The target is a DUF4783 domain-containing protein from Bacteroidota.

Target sequence: MKTRLIISTIIISFSISLHAQDSDQVMSQIKAAIKSMNASALASHFSDRIDLETPGIDGSYSKNQAEVIINDFFKKEPLKSFTINHQGSSNDGSKYMIGTYINKSDKEYRVYILIKISGDNFKINQLQFEED

Starting nanobody, numbered sequentially along the chain: QVQLVESGGGLVRTGGSLRLSCAASGSISKNYVTKWYRQAPGLQREWIATILGKNLTMYASSVEGRFTGSRENEETVYLYLNNLEPEDTAVYYCEVTFLKTGERYWGQGTQVTVSS

Modelled complex:
Amino acid sequence: MKTRLIISTIIISFSISLHAQDSDQVMSQIKAAIKSMNASALASHFSDRIDLETPGIDGSYSKNQAEVIINDFFKKEPLKSFTINHQGSSNDGSKYMIGTYINKSDKEYRVYILIKISGDNFKINQLQFEED
Amino acid sequence: QVQLVESGGGLVRTGGSLRLSCAASGSISKNYVTKWYRQAPGLQREWIATILGKNLTMYASSVEGRFTGSRENEETVYLYLNNLEPEDTAVYYCEVTFLKTGERYWGQGTQVTVSS
Repeated sequence: MKTRLIISTIIISFSISLHAQDSDQVMSQIKAAIKSMNASALASHFSDRIDLETPGIDGSYSKNQAEVIINDFFKKEPLKSFTINHQGSSNDGSKYMIGTYINKSDKEYRVYILIKISGDNFKINQLQFEED
Repeated sequence: QVQLVESGGGLVRTGGSLRLSCAASGSISKNYVTKWYRQAPGLQREWIATILGKNLTMYASSVEGRFTGSRENEETVYLYLNNLEPEDTAVYYCEVTFLKTGERYWGQGTQVTVSS
């Protein structure tokens, strides 16, 4: 008697929470990676090809190439503060975040992050640090 | 005071093209997100495009591949409507969100009518 009730409850519980948690968690992890200037953590969210813009660099790169570029940016532009000013989504599940990156020399960058679903995962498809 | 003006709507035949514009004036900030919506008679307003920064765009599946958005300059965003169908008939609106303040503004809308 008791065993049959437990099985039914467990199955229902697992299916409901999957998608909302994944997107909010990924977006939080991306924000944390930038706040910590952790190029490896940030790059773990990159799609296999990513459109990337930093000062003097604008193109389509592999995940590994983009990680090198972002690490160099963090070294040259050490963080003073990073905040998310705006975020949103579309009906197709795409997400975006727009933030402000201020370096220790008070130079301000507008950060654009476009996140698309790929299978069961959200991946960064476009990342841009635009000088303000 | 910020003012938004949509323009470029009109009457076109099926398969035709239009260029809509959303011009934002009177702002001290050039950092904003533009979203395009449309509302057909008797329906709810539908999101169709988001233009982020210089080159970043997102589209609803109903218009992807046919509509293209771009930022012309600090004050103007375009939406190119190609291969128009009668189902695209609607009033088209732009919404601008300023990034520093979070303030949102709507235009008055521009009518697009697609005849067969």

All structures and binding effects described here are computed predictions, not experimental measurements.

The first variant carries Y59F in the binder's CDR2, and predicted affinity stays about the same. The edit removes a hydroxyl and keeps the aromatic ring. Neither the starting nanobody nor the variant can be placed reliably on the target, so there are no contacts to compare. The start remains the parent sequence, the best design so far and the one on which each new variant is built.

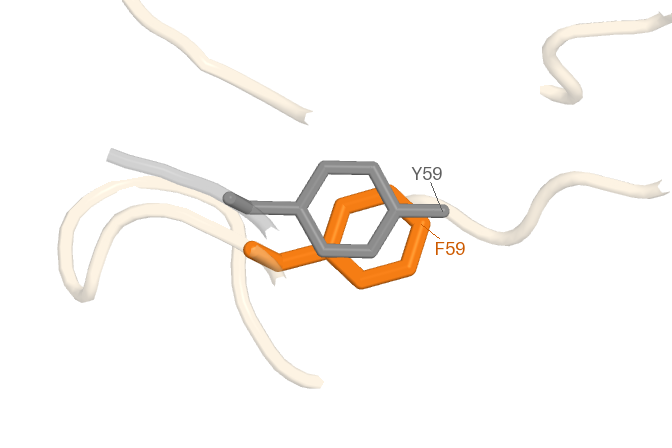
Close-up of Y59F with the old side chain in gray and the new one in orange; target residues, blue in these close-ups, are too distant to be drawn here. Dashes in these pictures mark polar contacts in a single prediction; only those that persist from model to model count as bonds in the text.

L56F, also in CDR2, leaves predicted affinity essentially level. A flat aromatic ring replaces a branched aliphatic side chain, but the binding mode remains uncertain, and the edit is not kept.

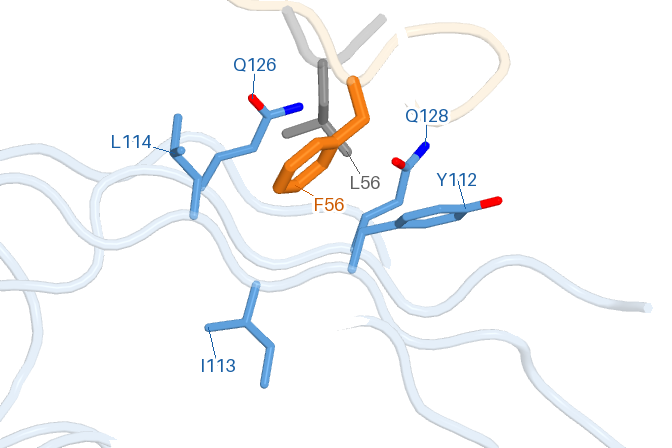
L56F with target residues Y112, L114, Q126 and Q128.

With K35R in CDR1 and G53L in CDR2, predicted affinity falls. One edit enlarges a positive side chain, and the other adds bulk where glycine allows backbone freedom. Without a dependable model of the complex, the loss cannot be traced to either.

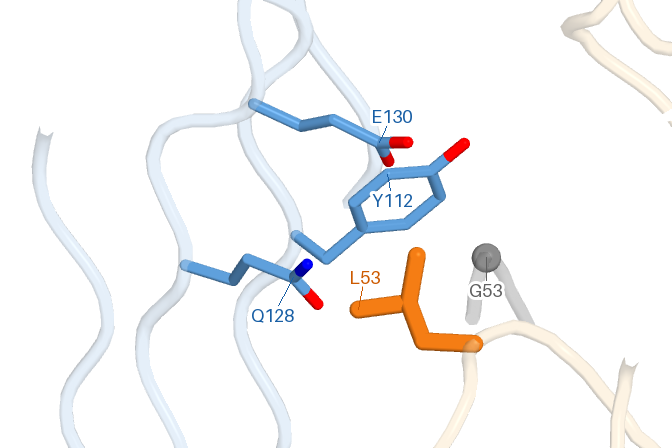
G53L with target residues Y112, Q128 and E130.

Predicted affinity also falls for the CDR2 pair L56S and M58Y. Serine gives up hydrophobic surface, while tyrosine replaces a flexible chain with a rigid ring. Either could matter, but there is still no reliable interface to inspect, and the parent sequence is unchanged.

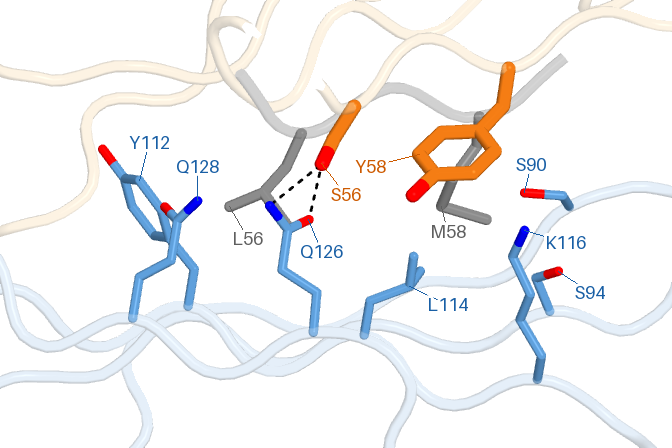
L56S and M58Y with target residues including S90, S94, L114 and Q126.

The next variant combines Y32E in CDR1 with T97Y in CDR3, and predicted affinity rises sharply. The nanobody now takes up a well-defined position against the target's strands. Binder E32 lies against target R110, forms a salt bridge with it, and hydrogen bonds to target Y112. Binder Y97 rests on target H86.

A carboxylate is a natural partner for arginine, and a tyrosine ring offers histidine a broader surface than threonine can. Both edits plausibly help, but their contributions cannot be separated. Both enter the parent sequence.

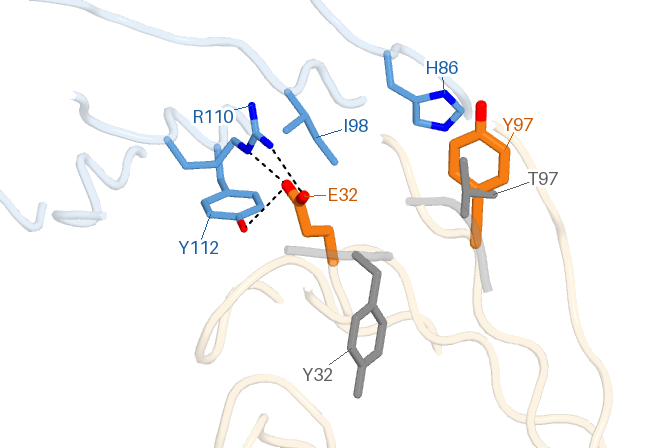
Y32E and T97Y with target residues H86, I98, R110 and Y112.

When N55T in CDR2 is paired with L99N in CDR3, predicted affinity falls. In the parent sequence, N55 hydrogen bonds to target Q128, and L99 packs against target N85, H86 and I98. Threonine loses the hydrogen bond, and the polar asparagine at 99 only grazes target N85 and R110. Either loss could explain the result, and both edits are dropped.

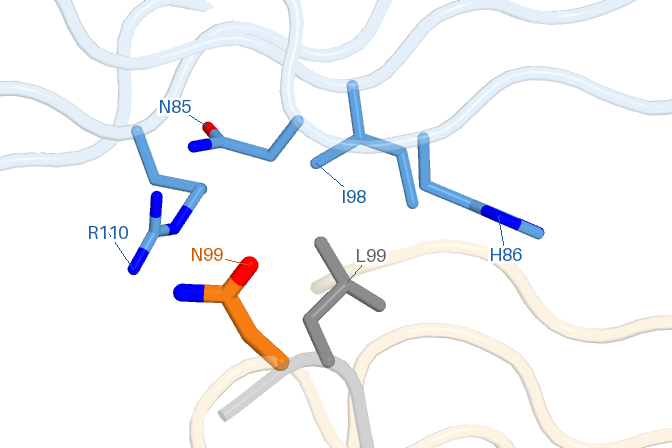
L99N with target residues N85, H86, I98 and R110.

L52I and G53T, neighbors in CDR2, together lower predicted affinity. Locally the contacts look richer: I52 keeps leucine's contact with target Y96 and adds target Y112, while T53 packs against Y112 and hydrogen bonds to target Q128, both of which glycine hardly reaches. Elsewhere, among other shifts, the salt bridges from binder K30 to target D132 and from binder K54 to target E53 disappear. The local gains may come at the expense of the wider fit.

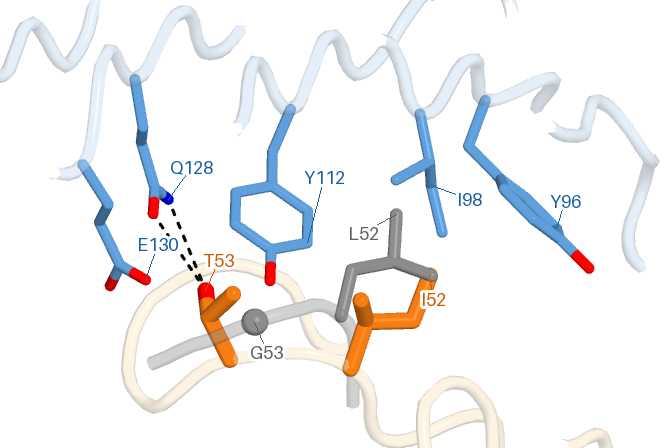
L52I and G53T with target residues Y96, I98, Y112, Q128 and E130.

With G53P in CDR2 and Y97M in CDR3, predicted affinity falls steeply. The nanobody no longer has a reliable placement on the target. Proline restricts a backbone that lay near target Y112 and Q128, and methionine removes the ring that met target H86. Either change, or both, could undo the binding mode.

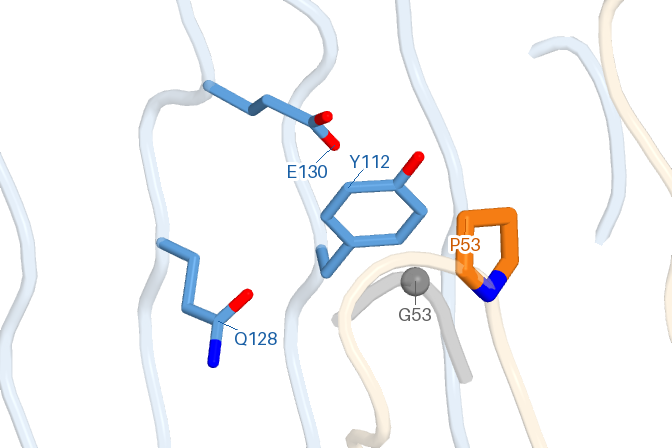
G53P with target residues Y112, Q128 and E130.

Predicted affinity falls for T50H with K54S, both in CDR2. Position 50 trades a hydrogen bond to target S90 for packing against target Y96. Position 54 gives up its salt bridge to target E53 and a backbone hydrogen bond to target Q128, gaining a hydrogen bond to target E130. Binder K30, W47 and M58 lose contacts too, which suggests a disturbance reaching beyond the edited sites.

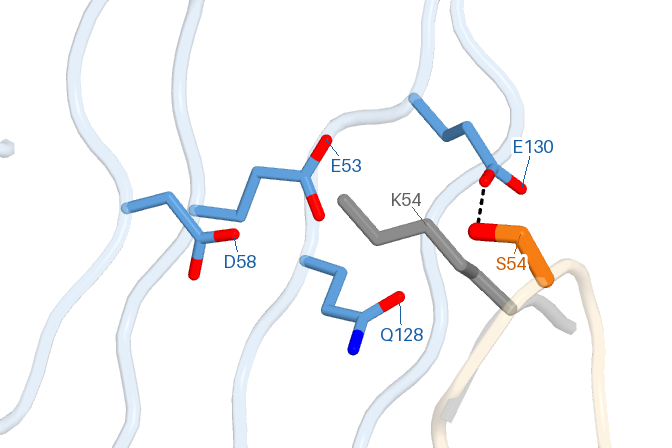
K54S with target residues E53, D58, Q128 and E130.

N55K alone, in CDR2, makes little difference to predicted affinity. Asparagine's hydrogen bond to target Q128 gives way to a salt bridge with target D58, and binder T57 and Y97 pick up hydrogen bonds. A new charge pair need not be a net gain, perhaps because lysine must give up water and mobility to form it. The parent sequence keeps N55.

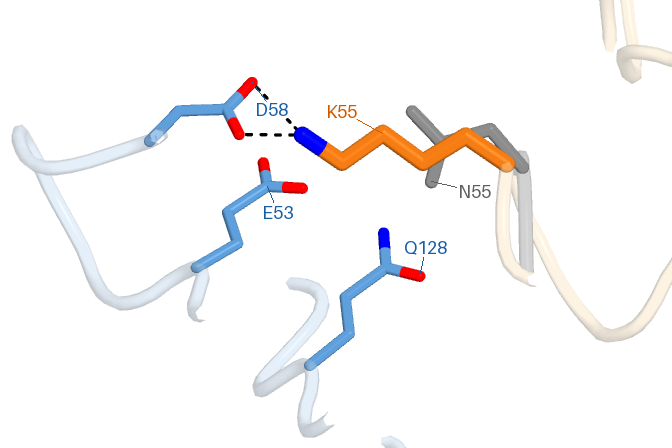
N55K with target residues E53, D58 and Q128.

After V33T in CDR1, predicted affinity falls. Both side chains sit against target Y96, and binder T57 even gains a backbone hydrogen bond, so the contacts do not explain the loss. Threonine has nearly the shape of valine, but its hydroxyl may be less suited than a methyl group to this aromatic surface.

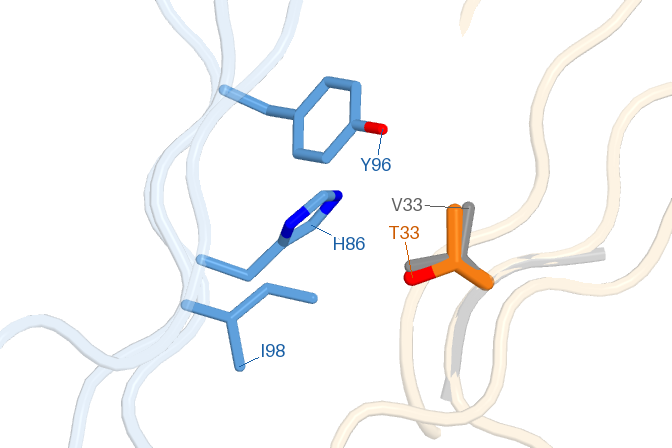
V33T with target residues H86, Y96 and I98.

Combining Y59K in CDR2 with L99M in CDR3 leaves predicted affinity about where it was. Position 59 only brushes target D92 with either side chain. Methionine preserves leucine's packing against target N85, H86 and I98, which the earlier asparagine did not, suggesting that position 99 suits a sizeable nonpolar residue. Neither edit is adopted.

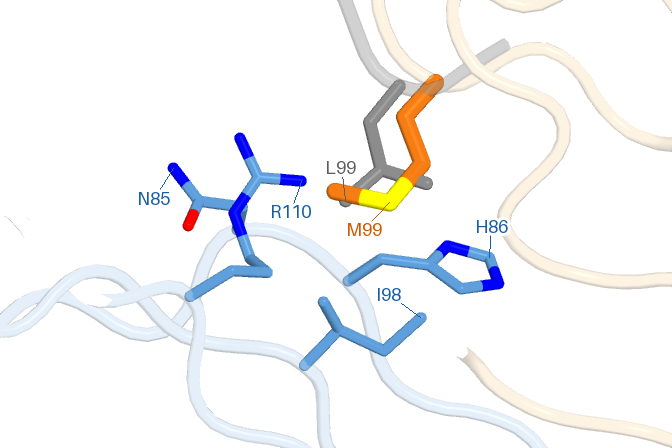
L99M with target residues N85, H86, I98 and R110.

E32F in CDR1 together with K54S in CDR2 brings predicted affinity down. Phenylalanine makes no lasting contact where glutamate engaged target R110 and Y112, and serine cannot keep lysine's salt bridge to target E53. The salt bridges from binder K30 and R71 to target D132 and E130, respectively, also go. Lost charge pairing is a likely cause, although neither edit is tested alone.

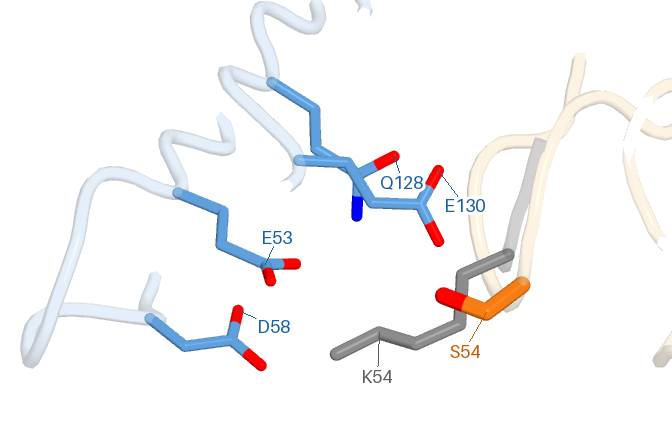
K54S with target residues E53, D58, Q128 and E130.

With the single CDR2 edit L56I, predicted affinity rises. Leucine lies against target Y112, Q126 and Q128, and isoleucine keeps those contacts while also reaching target L114. The two side chains are the same size, so moving the branch closer to the backbone probably improves the fit to this patch. I56 joins the parent sequence.

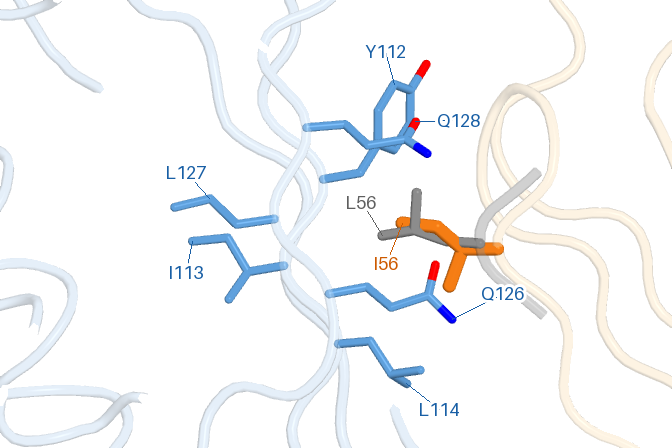
L56I with target residues including Y112, L114, Q126 and Q128.

For V33A in CDR1 with T50I in CDR2, predicted affinity falls. Alanine loses valine's packing against target Y96 and only skims target I98. I50 now meets Y96, but lacks the hydroxyl that bonded to target S90. Binder K35, W47 and L52 also lose contacts. The result agrees with the earlier variants at 33 and 50, though it cannot apportion the loss.

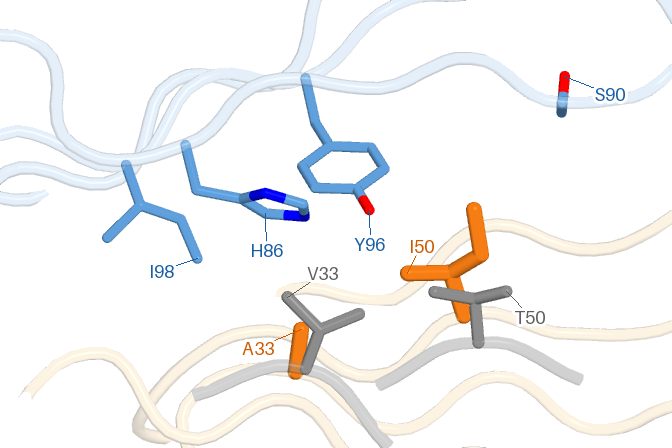
V33A and T50I with target residues H86, S90, Y96 and I98.

Pairing K30R in CDR1 with R104N in CDR3 raises predicted affinity. Arginine keeps lysine's salt bridges to target E130 and D132, although it comes near the like-charged target R110. Binder E32 gains packing against target Y112, while position 104 has no stable target contact before or after. Arginine's broad charged group may suit the acidic pair better, but an indirect effect of R104N is also possible. Both edits are carried forward.

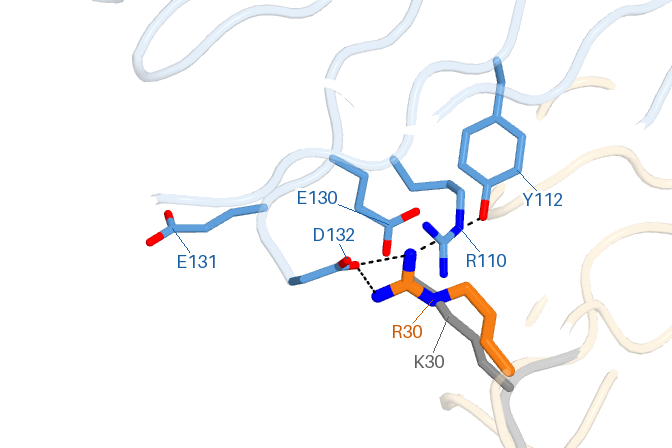
K30R with target residues R110, Y112, E130, E131 and D132.

When L52I and N55K are combined in CDR2, predicted affinity falls. I52 retains target Y96 and Y112 but loses target I98, which leucine touches in the current parent sequence. K55 again exchanges the hydrogen bond to target Q128 for a salt bridge to target D58. Because N55K was neutral in an earlier parent sequence, L52I is the likelier cause.

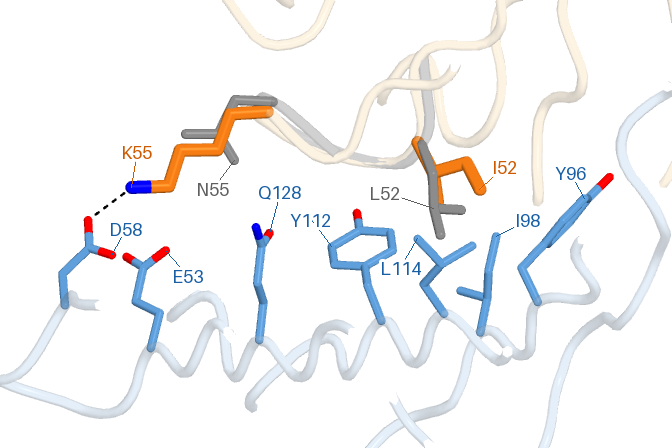
L52I and N55K with target residues including D58, Y96, I98, Y112 and Q128.

With G53T and N55K in CDR2, predicted affinity holds roughly steady. Threonine adds packing against target Y112 and Q128 and a hydrogen bond to Q128, while K55 pairs with target D58. Meanwhile, binder L52, K54 and L99 lose their contacts with target I98, E53 and R110, respectively. Gains and losses may cancel, and the parent sequence stays as it is. This result adds to the suspicion of L52I, since each of these edits loses ground when paired with it instead.

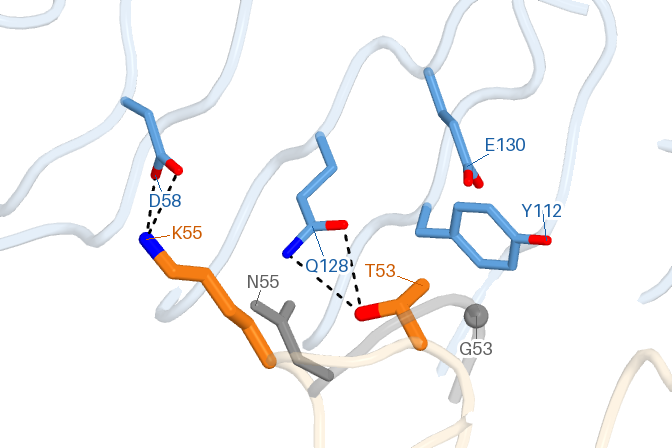
G53T and N55K with target residues D58, Y112, Q128 and E130.

The best design carries K30R, Y32E, L56I, T97Y and R104N. Its predicted affinity is far above that of the start, and its interface is modelled with confidence.

Final sequence: QVQLVESGGGLVRTGGSLRLSCAASGSISRNEVTKWYRQAPGLQREWIATILGKNITMYASSVEGRFTGSRENEETVYLYLNNLEPEDTAVYYCEVYFLKTGENYWGQGTQVTVSS

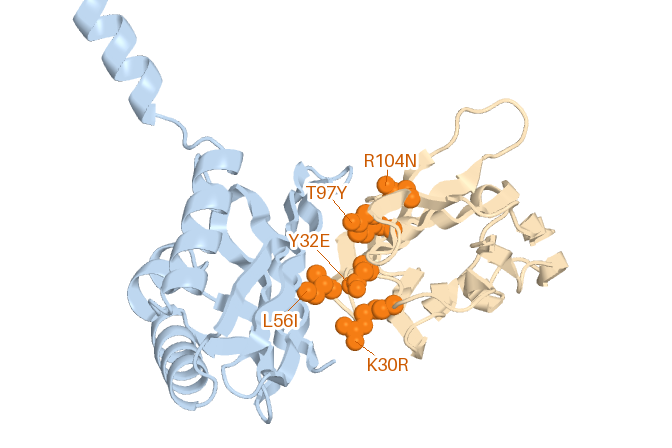
The whole final complex, with the target in pale blue, the binder in pale orange, and side chains that differ from the start as orange spheres.

Against this target, the predictions favor a binder that combines matched charges with close packing on the strands. Glutamate at binder position 32, facing target R110 and Y112, and tyrosine at 97, facing target H86, together give the largest predicted gain. Positive side chains at binder positions 30, 54 and framework position 71 complement the target's acidic E53, E130 and D132.

For packing, the predictions favor aliphatic side chains of particular shapes: valine at 33 against target Y96, leucine at 52 against target Y96, I98 and Y112, isoleucine at 56 against target L114, Q126 and Q128, and leucine or methionine at 99 near target N85. Binder W47 and M58 cover the region around target D92, while binder K35, T50 and N55 supply hydrogen bonds to target S89, S90 and Q128, respectively. Position 55 also tolerates lysine.

The predictions argue against a polar threonine at binder position 33. On the less direct evidence of paired edits, they also disfavor alanine at 33, removing the charges at 32 and 54, larger residues at 50, isoleucine at 52, asparagine at 99 and, above all, proline at 53 combined with loss of the ring at 97.